# Shaping an antibody Fv against obscurin-like protein 1

How can one binding surface cover greasy side chains while also satisfying the charges beside them? This site on obscurin-like protein 1 from Percomorphaceae posed that problem, combining tyrosine, leucine and isoleucine with a glutamate and several basic residues. All structures and binding effects described here were computed, not measured.

Target sequence: MGDNKPGGIIAAAKNRLQVVRGLEDVEVPECESCTFEVTLNLAYIEGVWTRDGMQLKSKPNCRISMHGKKHSLILNRVALGDAGQFSFQANGIQTAGRLSVRGKVTQ

Starting antibody: VH: DVQLQESGPSLVKPSQTLSLTCSVTGDSFRSNDWSWIRKFPGNRLEYMGYVYSSDDTDYNPSLKSRISITRDTSKNQYYLDLNSVTTEDTATYYCANMAKYYWGQGTLVTVSA VL: DIVLTQSPATLSVTPGNSVSLSCRASQSISNFLHWYQQKSHESPRLLIKYAKTLLSGIPSRFSGSGSGTDFTLSINSVETEDFGMYFCQQLSDVPLTFGGGTKLEIK

This is the structural model for those sequences.
Amino acid sequence: MGDNKPGGIIAAAKNRLQVVRGLEDVEVPECESCTFEVTLNLAYIEGVWTRDGMQLKSKPNCRISMHGKKHSLILNRVALGDAGQFSFQANGIQTAGRLSVRGKVTQ
Amino acid sequence: DVQLQESGPSLVKPSQTLSLTCSVTGDSFRSNDWSWIRKFPGNRLEYMGYVYSSDDTDYNPSLKSRISITRDTSKNQYYLDLNSVTTEDTATYYCANMAKYYWGQGTLVTVSA
Amino acid sequence: DIVLTQSPATLSVTPGNSVSLSCRASQSISNFLHWYQQKSHESPRLLIKYAKTLLSGIPSRFSGSGSGTDFTLSINSVETEDFGMYFCQQLSDVPLTFGGGTKLEIK
Repeated sequence: MGDNKPGGIIAAAKNRLQVVRGLEDVEVPECESCTFEVTLNLAYIEGVWTRDGMQLKSKPNCRISMHGKKHSLILNRVALGDAGQFSFQANGIQTAGRLSVRGKVTQ
Repeated sequence: DVQLQESGPSLVKPSQTLSLTCSVTGDSFRSNDWSWIRKFPGNRLEYMGYVYSSDDTDYNPSLKSRISITRDTSKNQYYLDLNSVTTEDTATYYCANMAKYYWGQGTLVTVSA
Repeated sequence: DIVLTQSPATLSVTPGNSVSLSCRASQSISNFLHWYQQKSHESPRLLIKYAKTLLSGIPSRFSGSGSGTDFTLSINSVETEDFGMYFCQQLSDVPLTFGGGTKLEIK
């Protein structure tokens, strides 16, 4: 379906950036890895990852990458403190998912 | 740092398959996608597509019936196969990473009888 | 396909003077536009991403402006190493497309 917008179709209506596959809530055992992946309809569109509203930077235990239409965030040995609401944002779109970390049952 | 080098034949006959290799060095552990772009005589650039994994490719619709981009991770090499070439496929072919903006040196491929 | 029209096709300039290169899109592409430089016998090099953001290591005499359909690359006080081809590239729609280029040459 095309647009039924008034004259002056705005750049945002023609942006066409969309989330094809977004983040979902996940639960991961402590010390295991977690991968978040977002797929957009356009390739090579930069975005920002946050946890609980705080921007995340790529580092050895939290690797952030972009490849084609996909964006990945990989936590290598998750800790209880890594839990939170993760989001990905780019040019007017956003998707979010909660990470819950399950501690070891044996102490 | 990352270096990309294209290799393959410089001359291909019409109707044959154009096959090129991109060899990547200096990036031993990053998950990357690799693109092919070509520059025609007259300086027109055309994005051809990328490969990330064997099942994660994206091709320019104008080439989709003829193009295949694949990878061999054990060799850190990426391949372009373009079927049924014509003289209009004569161009300089580049491999590139469009997320990190690395480009190879380019290789001229001439398609002629 | 989104067509990018670059003008002028050739721009002759004496080093020290300032220039502006134009890229016009056939439809709105918001700020999804990159500028590349390609010198003789070299690969393309990204100068500016998303219309205005200068890449690290690129001299500050380069700047970008515009949004929507009209974009400009400006070079203040052209230096001899700046001569070569300049291409714009859009990432707002599939397939990615490039402009026809502007050749910057010594007057």

Residues are numbered sequentially along each chain, without an antibody numbering scheme. Each round was compared with the parent sequence, the best design up to that point.

Round 1. Light Lys49→Tyr was computed to be strongly unfavorable. This framework lysine had rested against target Glu46 and formed a salt bridge with it, whereas the tyrosine variant had no reliable predicted pose. Removing the glutamate's positive partner was a likely cause.

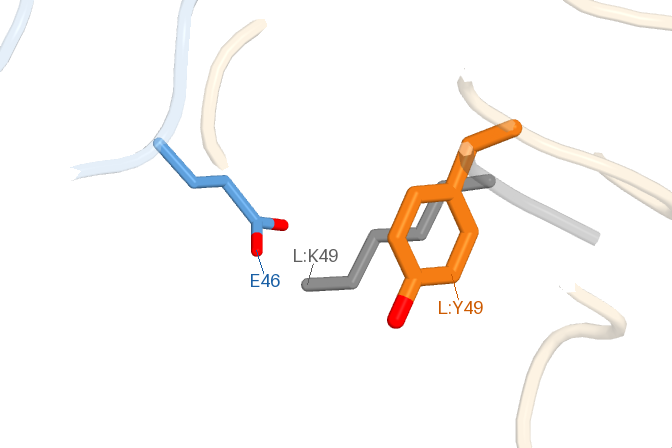
Light Lys49→Tyr beside target Glu46, with the old side chain gray, the new one orange and target residues blue. The close-ups each come from a single predicted structure, whose polar contacts are dashed; some don't hold up in repeat predictions, and the text doesn't count them.

Round 2. Heavy Ser31→Arg, in CDR-H1, was computed to be about neutral and was not kept. Serine had made no consistent target contact, and arginine put a positive charge near target Arg63. Elsewhere, heavy Ser35 lost its hydrogen bond to target Tyr44, and heavy Asp58 its salt bridge to target Lys69. The contacts did not explain why this cost so little.

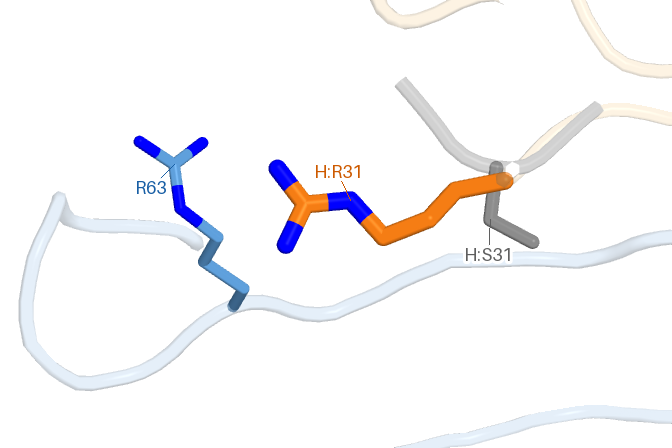
Heavy Ser31→Arg with target Arg63.

Round 3. In CDR-H2, heavy Tyr50→Arg was computed to be highly unfavorable. The tyrosine had lain against target Gly68 and hydrogen-bonded to the backbone of Lys69. With arginine, the complex could not be modelled confidently. A flexible cation may have been a poor substitute for a flat ring on this lysine-bearing stretch.

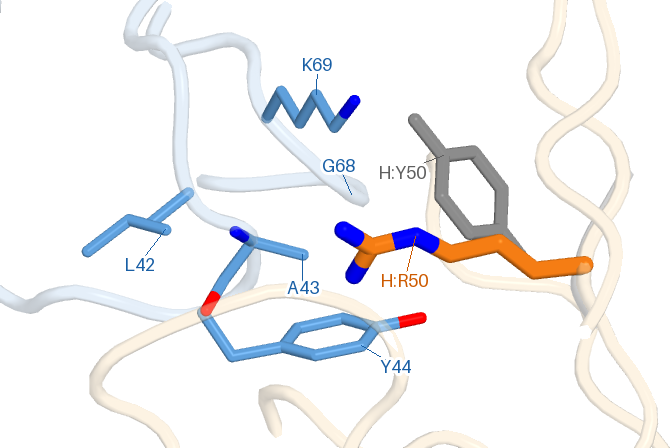
Heavy Tyr50→Arg, overlaid on the parent's pose, with target Tyr44, Gly68 and Lys69.

Round 4. The computed effect of light Leu96→Phe, in CDR-L3, was strongly unfavorable. Leucine had touched target Tyr44, and the variant gave no dependable pose. Both side chains are hydrophobic, so the ring's size or shape was the probable difficulty.

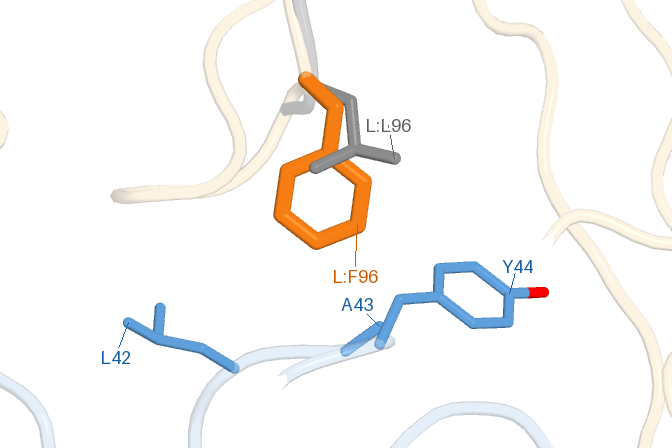
Light Leu96→Phe, overlaid on the parent's pose, with target Leu42, Ala43 and Tyr44.

Round 5. Light Phe32→Leu, in CDR-L1, was computed to be favorable and entered the parent sequence. Leucine kept the contacts with target Ile45 and Asn91 but gave up Leu42, while light Leu91 lost touch with target Ile45. Heavy Asp33 gained a hydrogen bond to target His67, and heavy Tyr52 and Asp58 settled against target Lys70 and Lys69, respectively. The smaller side chain may have let the heavy chain sit closer.

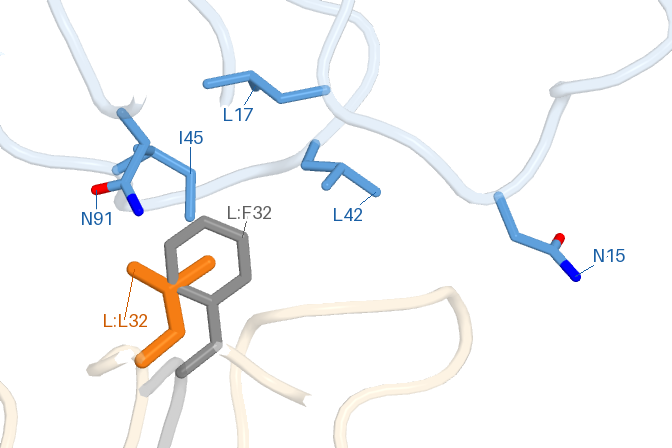
Light Phe32→Leu among target Leu42, Ile45 and Asn91.

Round 6. Light Leu91→Phe, in CDR-L3, was computed to be very unfavorable. In the new parent this leucine contacted target Tyr44, but with phenylalanine the antibody's placement became uncertain. As in round 4, an aromatic ring may have fitted poorly beside that tyrosine.

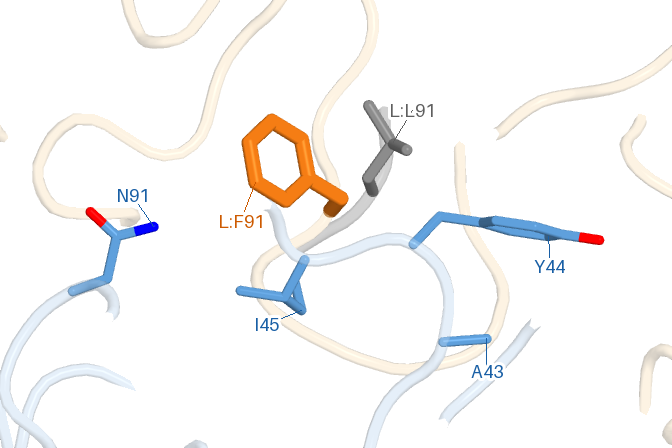
Light Leu91→Phe with target Ala43, Tyr44, Ile45 and Asn91.

Round 7. For heavy Asp33→Ser, in CDR-H1, the computed result was sharply unfavorable. Aspartate had nestled against target Tyr44 and His67, hydrogen-bonding to both and to the Gly68 backbone. No trustworthy pose emerged with serine, whose short side chain and lone hydroxyl probably could not span that network.

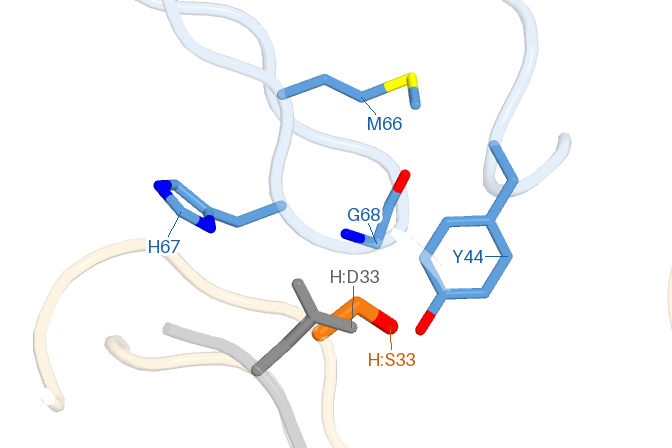
Heavy Asp33→Ser, overlaid on the parent's pose, with target Tyr44, His67 and Gly68.

Round 8. Together, heavy Ser31→Arg/Met98→Leu were computed to be favorable, and both were carried forward. Leucine, in CDR-H3, preserved methionine's contact with target Tyr44. Arginine gave up the backbone hydrogen bond that serine had made to target His67 in this parent, and again approached target Arg63. Heavy Tyr52 replaced heavy Asp33 in hydrogen-bonding to target His67, and heavy Tyr52 and Asp56 stopped packing against target Lys70. Round 2 hinted that the benefit came from leucine, perhaps through its lower flexibility, but that mutation was never tested alone.

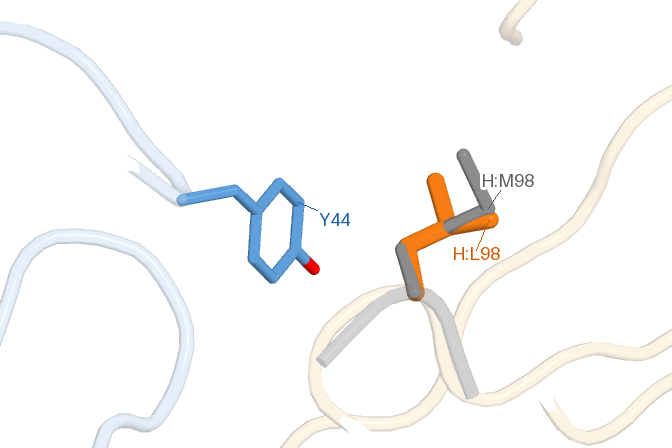
Heavy Met98→Leu beside target Tyr44.

Round 9. Heavy Tyr50→Glu/Leu98→Pro was computed to be strongly unfavorable. The tyrosine had engaged target Gly68 and Lys69, and the leucine target Tyr44, but the variant could not be placed reliably. Losing the ring, constraining CDR-H3 with proline, or both could have been responsible.

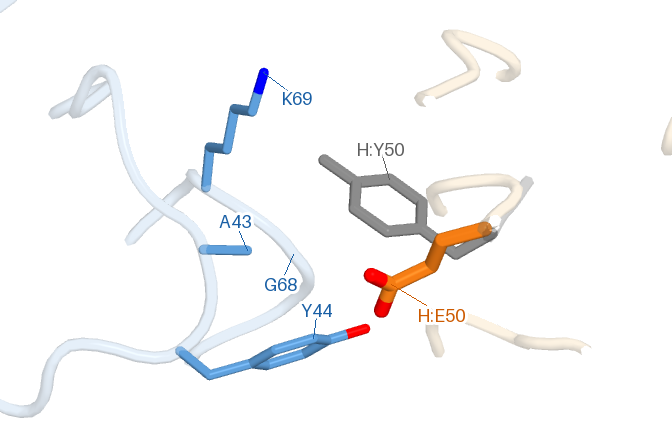
Heavy Tyr50→Glu, overlaid on the parent's pose, with target Tyr44, Gly68 and Lys69.

Round 10. In CDR-L2, light Tyr50→Leu was computed to be essentially neutral, so the parent kept tyrosine. Leucine still touched target Glu46 but lacked the hydrogen bonds to the backbone of Tyr44 and Glu46. New hydrogen bonds, from heavy Tyr101 to target Glu46 and from light Ser30 to target Asn91, may have compensated.

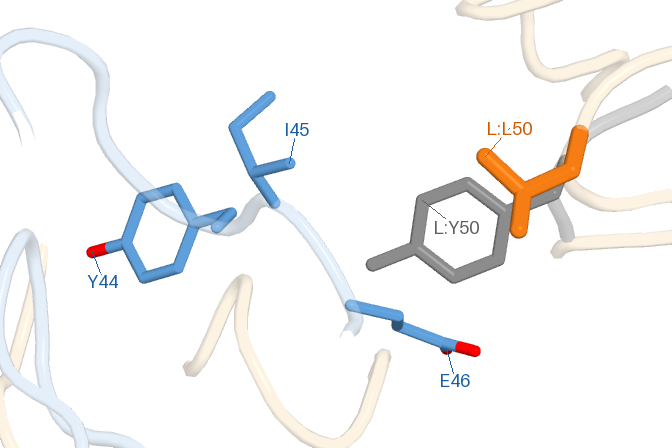
Light Tyr50→Leu with target Tyr44, Ile45 and Glu46.

Round 11. Heavy Ser35→Lys, in CDR-H1, was computed to be highly unfavorable. Serine had hydrogen-bonded to target Tyr44, and lysine left the binding geometry unresolved. There was probably too little room for a long, charged side chain.

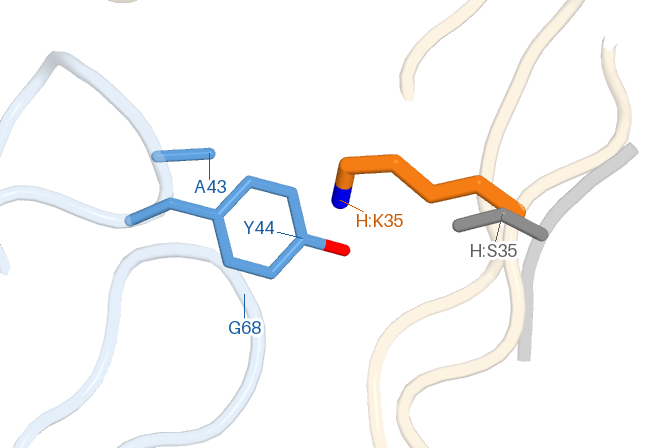
Heavy Ser35→Lys, overlaid on the parent's pose, with target Ala43, Tyr44 and Gly68.

Round 12. The computed effect of heavy Ser35→Arg/Tyr52→His was very unfavorable. In the parent, the serine bonded to target Tyr44, while the CDR-H2 tyrosine touched and hydrogen-bonded to target His67. The variant produced no convincing pose. Crowding by arginine would agree with round 11, although histidine's share could not be separated.

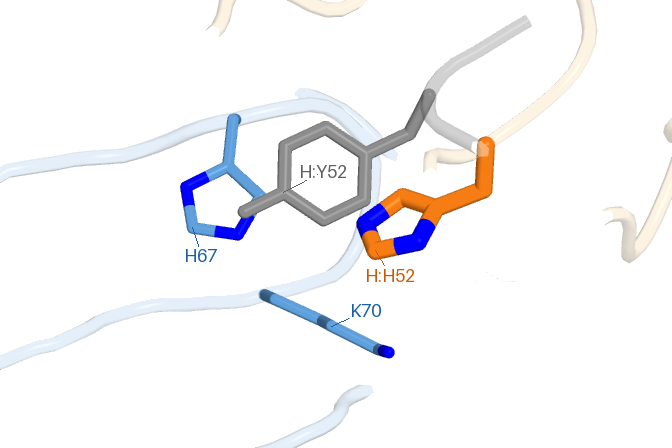
Heavy Tyr52→His, overlaid on the parent's pose, with target His67 and Lys70.

Round 13. Heavy Asp58→Tyr, in CDR-H2, was computed to be strongly unfavorable. The salt bridge to target Lys69 vanished, and tyrosine found no lasting partner. Heavy Ser35, Tyr50 and Tyr52 also lost their hydrogen bonds to the target, though heavy Tyr101 gained one to target Glu46. The charge pair may have held neighboring contacts in register.

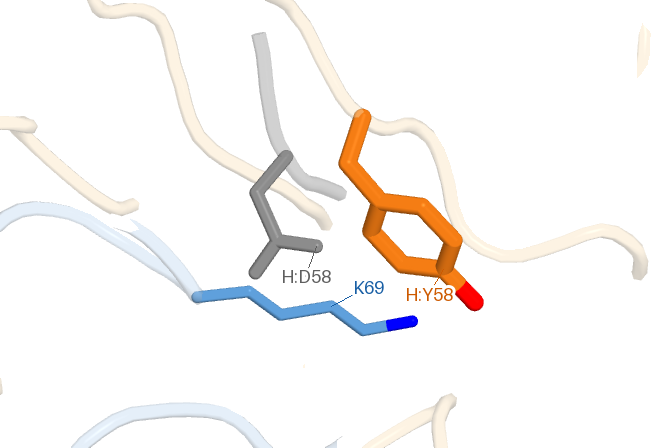
Heavy Asp58→Tyr beside target Lys69.

Round 14. Light Leu96→Tyr was computed to be sharply unfavorable. Tyrosine retained the contact with target Tyr44 and reached Ala43, as did heavy Tyr50, while heavy Asp56 gained contacts with target Lys69. However, hydrogen bonds from heavy Tyr52 to target His67 and from light Asn31 to target Asn91 disappeared. Together with round 4, this suggested that a ring here disturbed the fit, even when it added contacts.

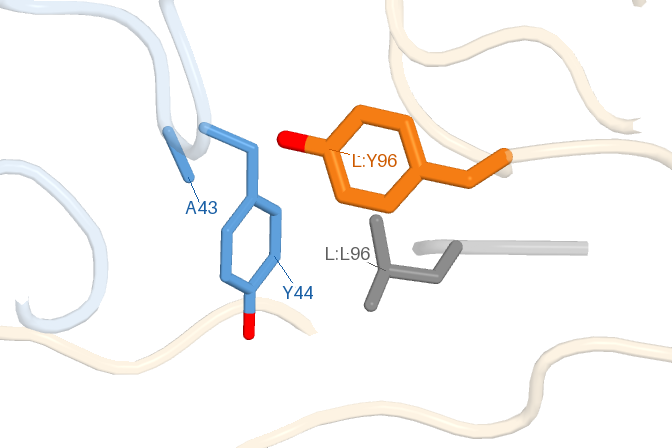
Light Leu96→Tyr with target Ala43 and Tyr44.

Round 15. For heavy Ala99→Phe, in CDR-H3, the computed outcome was highly unfavorable. Alanine had tucked against target Tyr44 and Met66, and the variant had no well-defined pose. A space suited to a methyl group probably could not take an added ring.

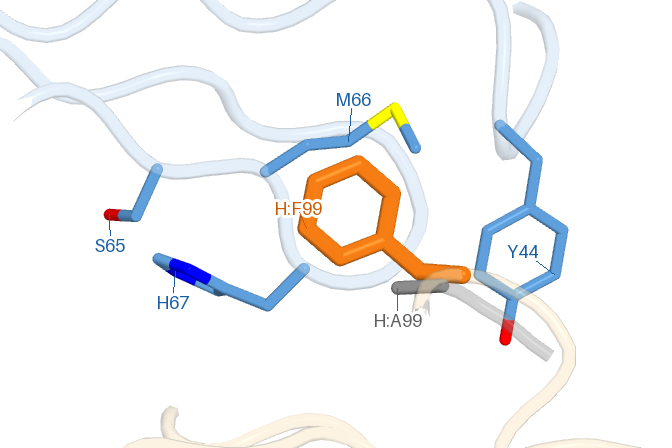
Heavy Ala99→Phe, overlaid on the parent's pose, with target Tyr44, Met66 and His67.

Round 16. Light Leu32→Ser/Lys49→Asn was computed to be strongly unfavorable. Leucine had covered target Ile45 and Asn91, and lysine had paired with target Glu46. The antibody adopted a different pose, with serine hydrogen-bonding to the backbone of target Gln94 and asparagine only grazing target Gln85. The loss of packing, of charge, or of both may have displaced it.

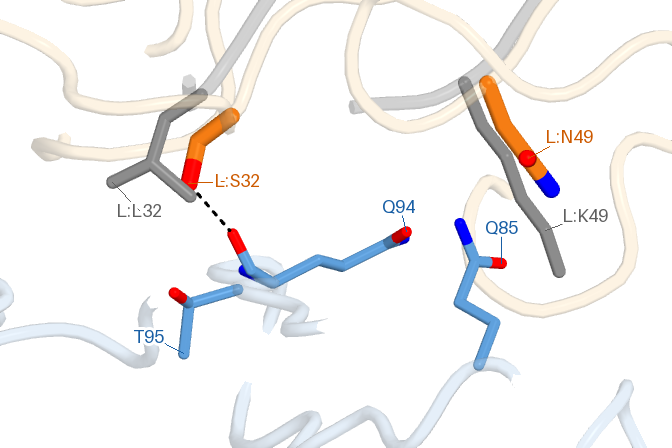
Light Leu32→Ser/Lys49→Asn, with the parent overlaid on the variant's pose, near target Gln85, Gln94 and Thr95.

The best design came from round 8, combining light Phe32→Leu with heavy Ser31→Arg/Met98→Leu. It was computed to be far more favorable than the start, with moderate confidence in its predicted interface.

Final antibody: VH: DVQLQESGPSLVKPSQTLSLTCSVTGDSFRRNDWSWIRKFPGNRLEYMGYVYSSDDTDYNPSLKSRISITRDTSKNQYYLDLNSVTTEDTATYYCANLAKYYWGQGTLVTVSA VL: DIVLTQSPATLSVTPGNSVSLSCRASQSISNLLHWYQQKSHESPRLLIKYAKTLLSGIPSRFSGSGSGTDFTLSINSVETEDFGMYFCQQLSDVPLTFGGGTKLEIK

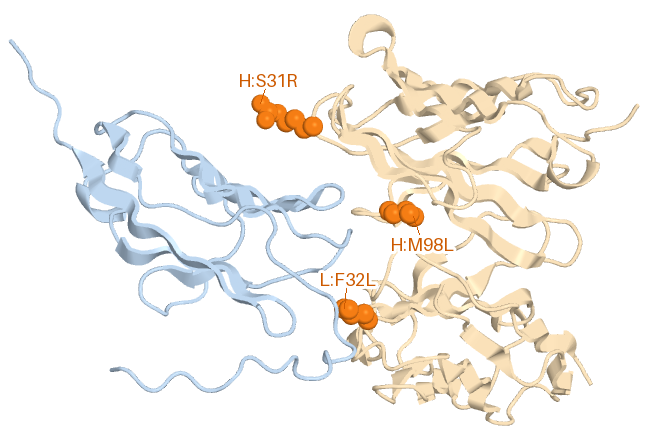
The final complex, with the target pale blue, the antibody pale orange and side chains that differ from the start as orange spheres.

Overall, the predictions favored a close fit around target Tyr44: short hydrogen-bonding side chains at heavy Asp33 and Ser35, a small one at heavy Ala99, and leucines at light 91, light 96 and heavy 98, the last introduced alongside heavy Arg31. Against target Ile45, they preferred leucine to phenylalanine at light 32.

Around that core, they favored keeping light Lys49 opposite target Glu46, heavy Asp58 opposite target Lys69, and heavy Tyr50 against target Gly68, while light 50 accepted either tyrosine or leucine. The changes to avoid, by these predictions, were breaking those salt bridges, trimming heavy Asp33, putting a charge at heavy 50, and crowding target Tyr44 with new rings or long cations.